Nanobody design against an FMN-binding protein

The target is an FMN-binding protein from Eubacteriales, and the sequence used here may be just one domain of it.

Target sequence: MRGAYSIVKVEIKDGKIAQAEFLQYNADGTLKDENYGKESGDENYQKAQNALKSSEQYTKKLVETQNVDKVDAVSGATSSWNQFKEAAKNALAKAKK

Starting nanobody sequence: QVQLVESGGGLVQPGGSLRLSCAASGFTISDSIMGWYRQAPGKQRELVARFIAGEFTDYADSVKGRFTISGDNAKNTVYLQMNSLKPEDTAVYYCNAELLVFRSDSDDDDYWGQGTQVTVSS

Structure prediction before any mutation:
């Protein structure tokens, strides 16, 4: 009944972001995987899988830049970019010690 | 220090209900992915339900419509309301927390409670 949502998990080491995970969930609570978009026809399935794969770059860019605001959108993954920024900012706000 | 303490297990007849509690300390449940898992003898531990970041829920297919996960942020406690219990639900139920942010030199990335036994038998 709820819409799709995303979570970012962050590993901190030596005061820096060492690693991050971007967990993107379907509305039914399952993780978006190789089945994401499968029921939407071949063209839409390919677009969905390409977007999912492109969005995997955001965690690497976060580690490289150490700053959510410096993570630029990637072509084909603009929708997930907004979700990533919001989720990452929420996670990092919890780590501000 | 992170702690998860489960309670509420017990023996119940088929069709009955139980409410499990998981009291968390050392972190805020809305800052984590809280979960209930279960493990029956001789089987692998399996996901039952998640309470995600204090807002979102999901469920294993085998419990949808019968189990409800919820949280009380003021008490920092997560609940699993189990209705219409079946013998197949017999297992040790474990509370799990995955922190959204962890420091690898001082924290684990997830934590487990001790487990509480649920037995559904006539």
């Amino acid at each position: 009944m709820r819409g799709a949502y995303s979570i970012v998990k962050v590993e901190i080491k030596d005061g820096k972001i060492a690693q991050a995970e971007f967990l993107q969930y379907n509305a039914d609570g399952t993780l978006k995987d190789e089945n994401y978009g499968k029921e939407s026809g071949d063209e839409n399935y390919q677009k969905a899988q390409n977007a999912l794969k492109s969005s995997e770059q955001y965690t690497k860019k976060l580690v490289e830049t150490q700053n959510v605001d410096k993570v630029d959108a990637v072509s084909g993954a603009t929708s997930s970019w907004n979700q990533f920024k919001e989720a990452a900012k929420n996670a990092l706000a919890k780590a501000k010690k | 220090q992170v702690q998860l303490v489960e309670s509420g297990g017990g023996l119940v007849q088929p069709g009955g209900s139980l409410r499990l509690s998981c009291a968390a300390s050392g972190f805020t449940i809305s800052d984590s992915i809280m979960g209930w898992y279960r493990q029956a003898p001789g089987k692998q531990r399996e996901l039952v339900a998640r309470f995600i970041a204090g807002e979102f829920t999901d469920y294993a297919d085998s419990v949808k419509g019968r189990f409800t996960i919820s949280g009380d942020n003021a008490k920092n406690t997560v609940y699993l309301q189990m209705n219409s219990l079946k013998p197949e639900d017999t297992a040790v139920y474990y509370c799990n927390a995955e922190l959204l942010v962890f420091r690898s030199d001082s924290d684990d990335d997830d934590y487990w409670g001790q487990g509480t036994q649920v037995t559904v038998s006539s």

Residues are numbered sequentially along each chain, not by an antibody scheme. The site on the target spans a set of strands, including the stretch from Tyr5 to Lys13, a helix bearing Ala91 and Lys94, and nearby loops. The nanobody's CDR3 runs alongside target Val10 to Ile12, backbone to backbone, while CDR2 lies over target Arg2, Tyr5, Ile7 and Gly29, and CDR1 reaches target Lys94.

All structures and binding effects here are model predictions, so experiments might show something different. Each candidate is made from the running best and compared with it. Mutations are always in the nanobody.

1. The first candidate combines Val101→Ile and Ser104→Thr in CDR3. Val101 rests against target Val10, Ala91 and Ala95. Ser104 hydrogen-bonds to target Glu11 and pairs its backbone with that of Ile12. The variant's predicted affinity for the target decreases, and its position on the target becomes uncertain. Each mutation adds a methyl group, which a snug interface may not accommodate, but their effects cannot be separated.

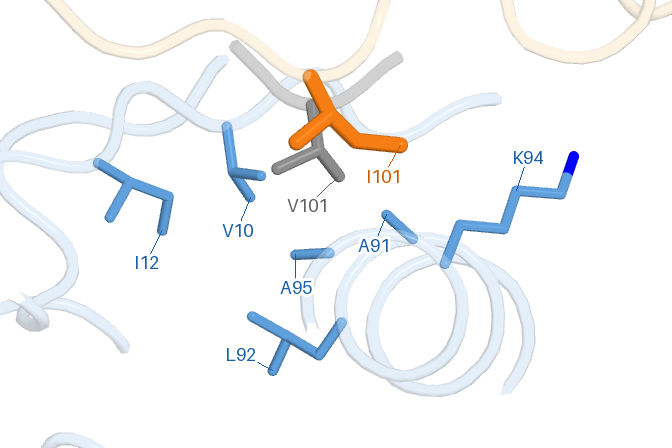
Val101→Ile near target Val10, Ala91 and Ala95, with the old side chain in gray, the new one in orange and target residues in blue. Here and below, any dashes link polar atoms that lie close in one sampled model; the text counts only contacts that most of the models share.

2. Next come Ile52→Thr in CDR2 and Ser104→Val. Ile52 lies against target Tyr5 and Ile7, and Ser104 bonds to target Glu11. If we introduce both, the model predicts much looser binding, with no reliable placement. Threonine brings a polar group to a hydrophobic contact, and valine lacks serine's hydrogen-bonding hydroxyl. Either could be responsible.

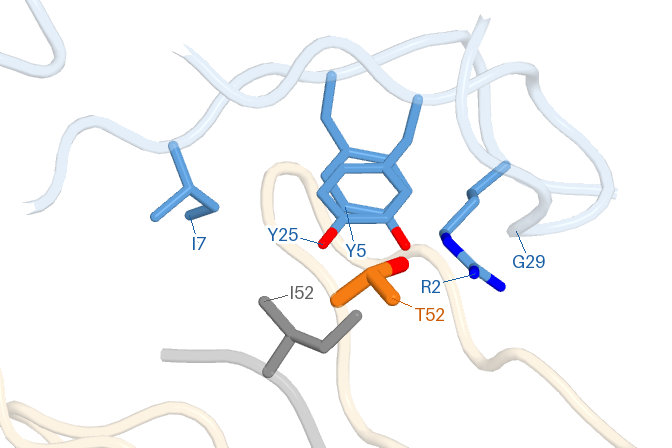
Ile52→Thr, laid onto the earlier design's pose, near target Tyr5, Ile7 and Tyr25.

3. This candidate pairs Ile33→Met in CDR1 with Ile52→Arg. Ile33 only grazes target Ile7, Leu23 and Tyr25, while Ile52 sits on target Tyr5 and Ile7. Predicted recognition of the target is far poorer than in the running best, and no dependable pose emerges. A long, charged arginine plausibly suits this nonpolar patch badly, though the methionine may also contribute.

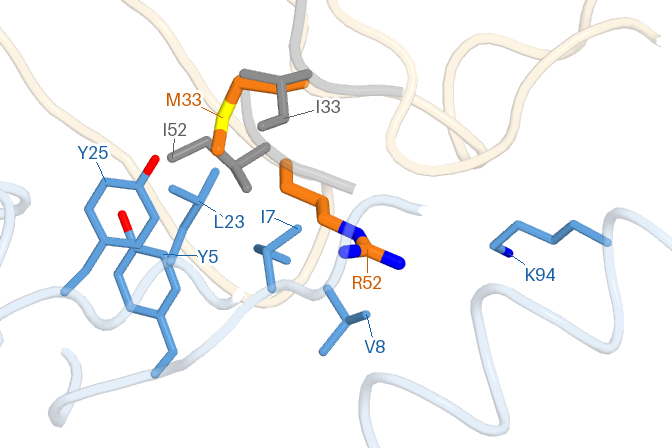
Ile52→Arg and Ile33→Met, laid onto the earlier design's pose, near target Tyr5, Ile7, Leu23 and Tyr25.

4. Leu99→Ile changes a CDR3 residue that just brushes target Lys9. The variant's predicted affinity falls sharply, and the model cannot place it with confidence. So slight a contact does not explain the loss. Isoleucine branches closer to the backbone than leucine does, and may disturb the loop's shape.

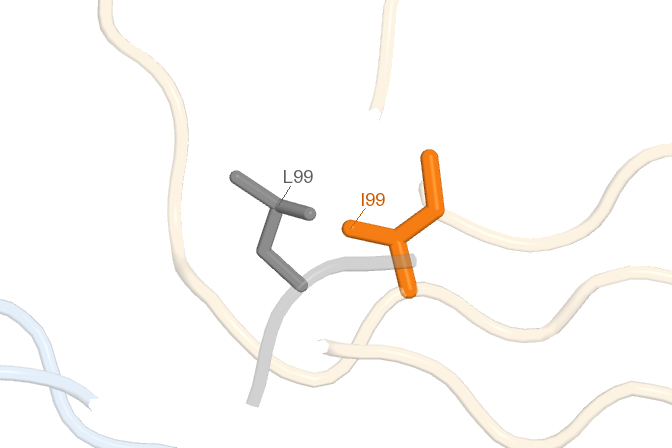
Leu99→Ile, with no target residue close enough to be drawn.

5. Ile52→Pro alters, on its own, the residue touching target Tyr5 and Ile7. With this mutation, we expect much looser binding, and the pose is unresolved. Proline has less reach, lacks a backbone NH and restricts the chain, so it could spoil both the hydrophobic contact and the shape of CDR2.

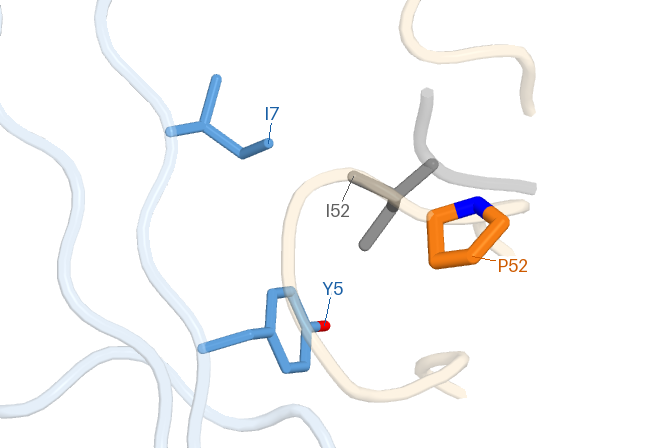
Ile52→Pro, laid onto the earlier design's pose, beside target Tyr5 and Ile7.

6. Arg103→Lys replaces a CDR3 side chain that leans on target Ile12 and hydrogen-bonds to the backbone of Ala95. Predicted recognition is about equal to that of the running best. Lysine keeps the Ile12 contact but not the hydrogen bond, and nanobody Asp58 loses touch with target Gly29. Arginine's hydrogen bond therefore seems dispensable. The starting design remains the running best.

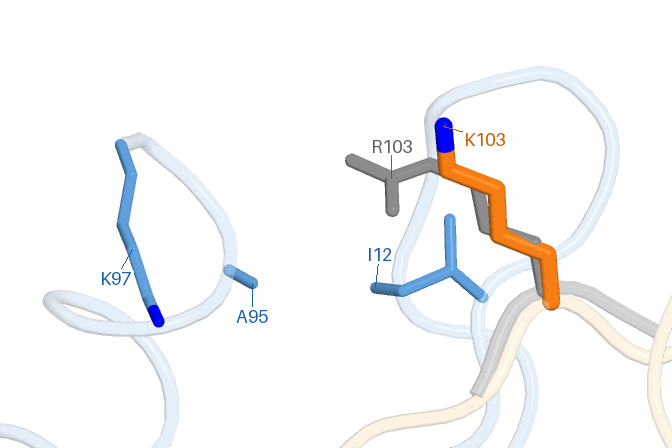
Arg103→Lys near target Ile12, Ala95 and Lys97.

7. Here Leu99→Ile is combined with Ser104→Lys, changing the residue that skims target Lys9 and the one bonded to target Glu11. The variant's computed affinity decreases, and its placement is unreliable. Lysine could in principle pair with Glu11, but nothing here shows that it does. Since Leu99→Ile is unfavorable alone, the loss cannot be pinned on the lysine.

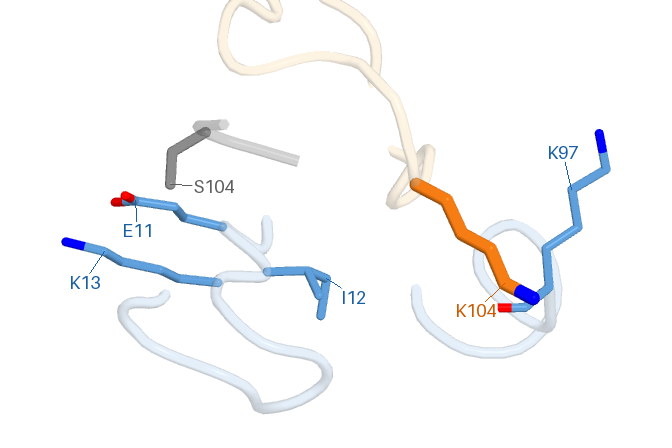
Ser104→Lys, laid onto the earlier design's pose, near target Glu11, Ile12 and Lys13.

8. Arg103→Tyr puts an aromatic ring where arginine meets target Ile12 and the Ala95 backbone. If we introduce it, the prediction is tighter binding. Tyrosine lies against target Ile12 and Ala95 and hydrogen-bonds to the backbone of Lys96, although nanobody Val101 loses contact with target Val10. The ring probably covers this nonpolar surface better than a flexible chain, and it removes a positive charge near the target's lysine-rich end. This becomes the running best.

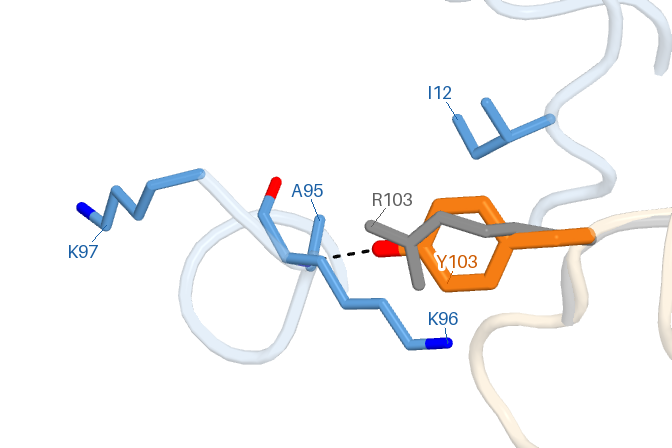
Arg103→Tyr among target Ile12, Ala95, Lys96 and Lys97.

9. Leu99→Gly removes the side chain that lightly touches target Lys9. Predicted recognition is poorer than in the running best, with no trustworthy pose. Contacts again offer little explanation. Taken with the isoleucine result, this suggests that leucine helps hold CDR3 in shape.

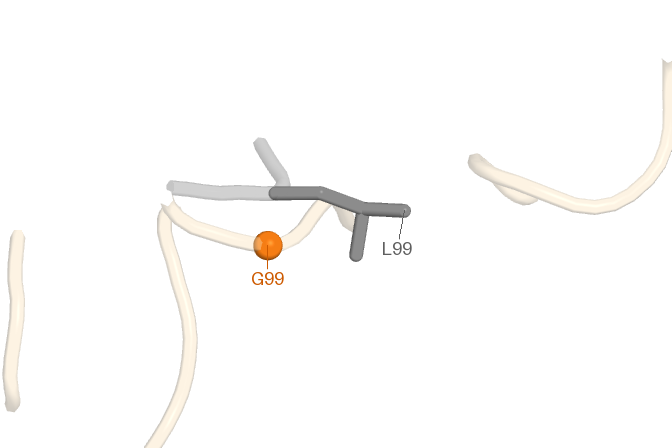
Leu99→Gly, with no target residue near enough to be shown.

10. Phe56→Tyr adds a hydroxyl to a CDR2 ring that contacts target Arg2 and Tyr5. The variant's predicted affinity is roughly maintained. The ring stays on Tyr5 and trades Arg2 for Ile7, with no new hydrogen bond. Either aromatic residue appears to serve, and the running best keeps Phe56.

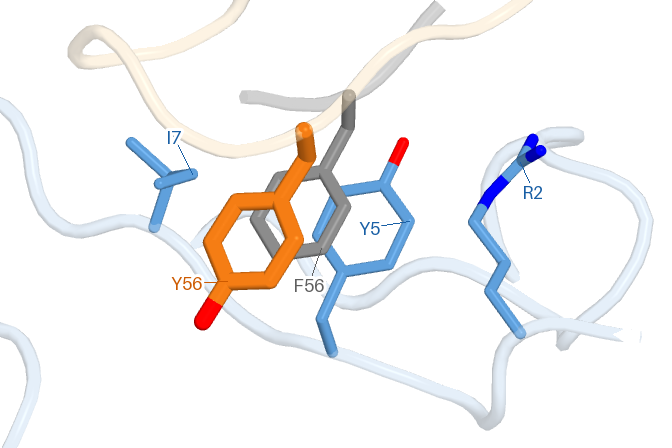
Phe56→Tyr near target Arg2, Tyr5 and Ile7.

11. Asp58→Ser changes the CDR2 residue lying against target Gly29. With this mutation, the model predicts tighter binding. Serine keeps that contact, and later models of this design also show it hydrogen-bonding to the Gly29 backbone. A small, neutral side chain probably suits this loop, and dropping the negative charge may ease repulsion from target Asp28. Ser58 joins Tyr103 in the running best.

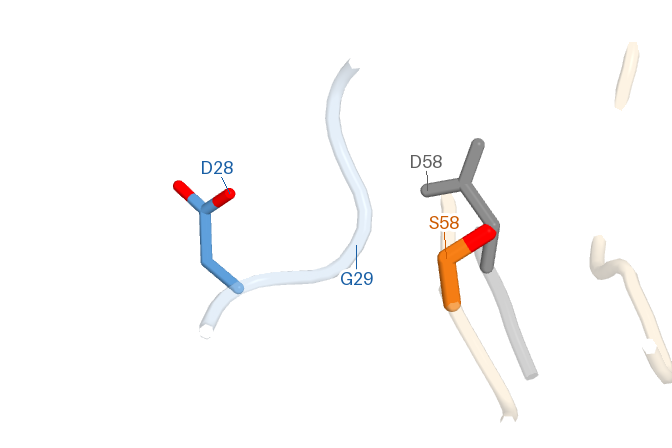
Asp58→Ser beside target Asp28 and Gly29.

12. Ser106→Glu alters a CDR3 position with no lasting contact to the target. Predicted recognition is improved over the running best. Glutamate forms a salt bridge with target Lys96, and its length and charge likely let it reach a partner that serine could not use. The mutation is carried forward.

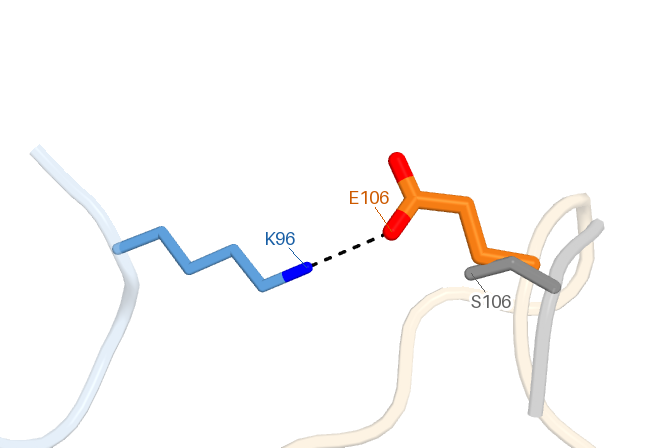
Ser106→Glu with target Lys96.

13. Ser58→Thr adds a methyl group to the serine that touches target Gly29 and bonds to its backbone. The variant's expected affinity stays about the same. Threonine contacts target Tyr25 as well as Gly29 but lacks the hydrogen bond, so gain and loss may cancel. The running best retains Ser58.

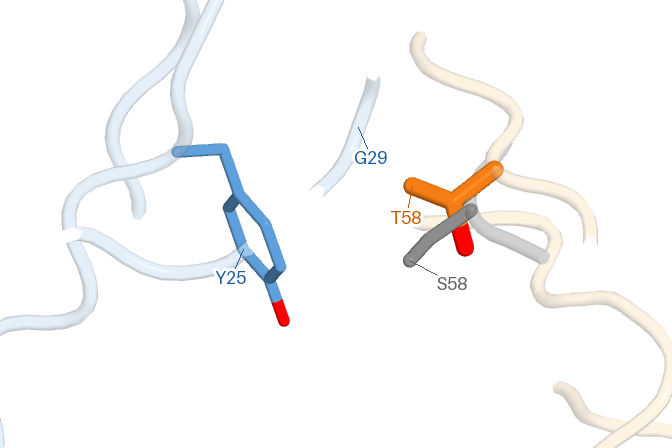
Ser58→Thr near target Tyr25 and Gly29.

14. Asp109→Arg and Asp110→Asn change an acidic stretch of CDR3, where neither aspartate holds a steady target contact. If we introduce both, we see tighter binding in the model. Arg109 forms a salt bridge with target Glu11, while Asn110 stays unengaged. The bridge is a plausible cause, but so is the reduced negative charge near target Glu11 and Glu21, and neither mutation is tested alone. Both enter the running best.

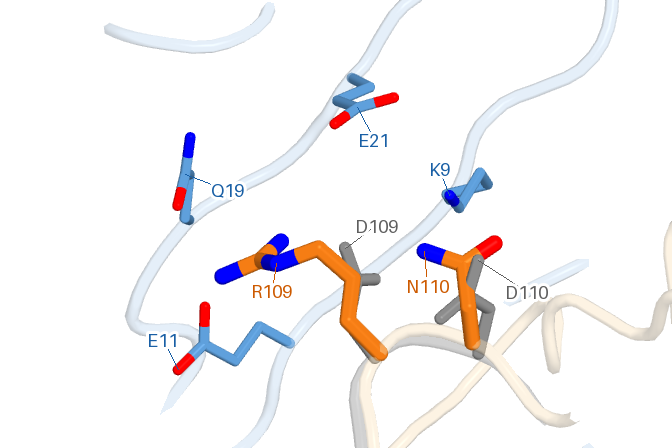
Asp109→Arg and Asp110→Asn, with target Lys9, Glu11, Gln19 and Glu21.

15. Tyr103→Ser shrinks a residue that now rests against target Ile12 and Lys96 and bonds to the Lys96 backbone. Predicted recognition is poorer than in the running best. Serine scarcely reaches Ile12, and the salt bridge from nanobody Glu106 to target Lys96 disappears. Nanobody Ser104 gains a hydrogen bond to the target's Ile12 backbone, apparently too little to compensate. Position 103 seems to need enough bulk to cover this surface.

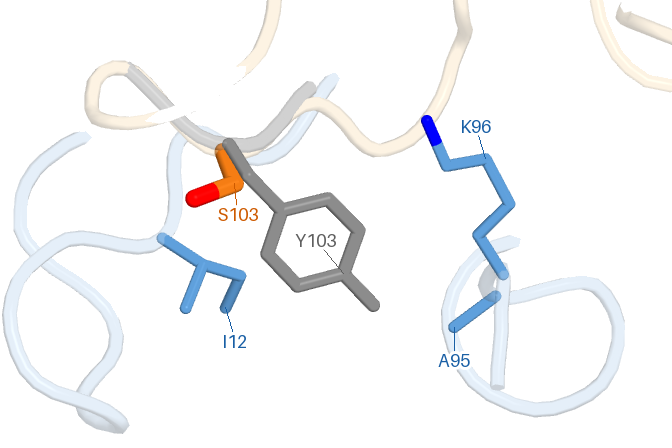
Tyr103→Ser near target Ile12, Ala95 and Lys96.

16. Ser58→Gln lengthens the side chain bonded to the backbone of target Gly29. The variant's predicted affinity decreases. Glutamine still touches Gly29 but makes no hydrogen bond there. Elsewhere, nanobody Arg50 and Glu55 lose their hydrogen bonds to target Tyr25 and Tyr5, respectively, and nanobody Leu100 leaves target Ile7. The longer side chain may nudge the nanobody out of position, whereas serine and threonine fit.

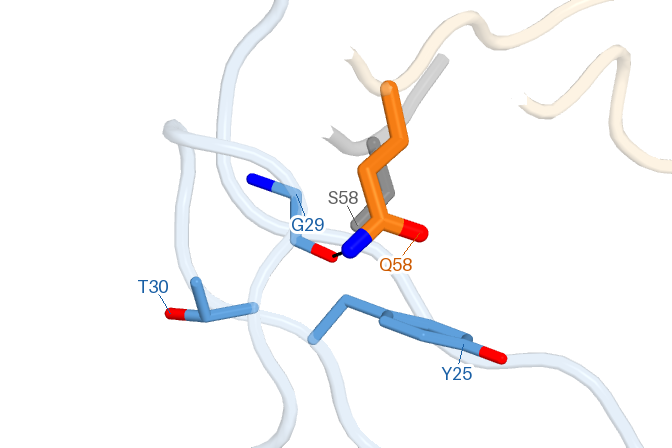
Ser58→Gln near target Tyr25, Gly29 and Thr30.

The best design overall is candidate 14, which carries Asp58→Ser, Arg103→Tyr, Ser106→Glu, Asp109→Arg and Asp110→Asn. It is predicted to bind far better than the starting design, and its interface is modelled with confidence.

Final nanobody sequence: QVQLVESGGGLVQPGGSLRLSCAASGFTISDSIMGWYRQAPGKQRELVARFIAGEFTSYADSVKGRFTISGDNAKNTVYLQMNSLKPEDTAVYYCNAELLVFYSDEDDRNYWGQGTQVTVSS

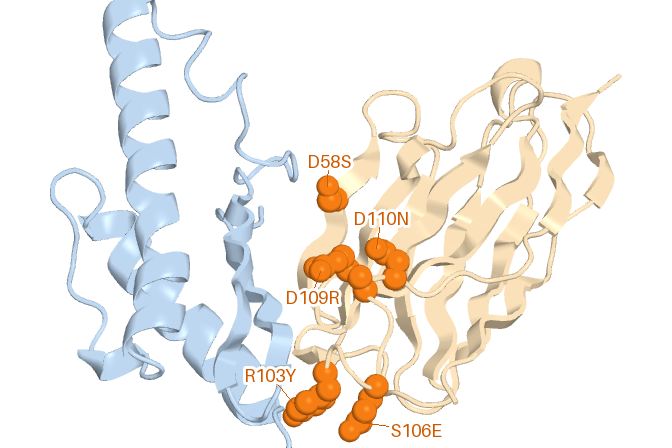
The whole final complex, with the target in pale blue, the nanobody in pale orange and side chains that differ from the start as orange spheres.

For this target, the predictions favor a CDR3 whose Leu100, Phe102 and Ser104 pair backbone to backbone with target Val10 and Ile12, with Val101 against target Ala91 and Ala95. At nanobody position 103, they favor a large aromatic residue that covers target Ile12 and hydrogen-bonds to the Lys96 backbone. Around this core, charges are complementary: nanobody Asp31, Glu98 and Glu106 meet target Lys94, Lys9 and Lys96, respectively, and Arg109, introduced together with Asn110, meets target Glu11. In CDR2, the predictions favor hydrophobic Ile52 and an aromatic residue at 56 over target Tyr5 and Ile7, with a small, neutral serine or threonine at 58 beside target Gly29.

They disfavor proline at nanobody position 52, aspartate or glutamine at 58, serine at 103, and isoleucine or glycine in place of Leu99, despite its slight contact with the target. Other changes at 33, 52, 101 and 104 fare poorly only in combinations, so they call for caution, although their individual effects remain unknown.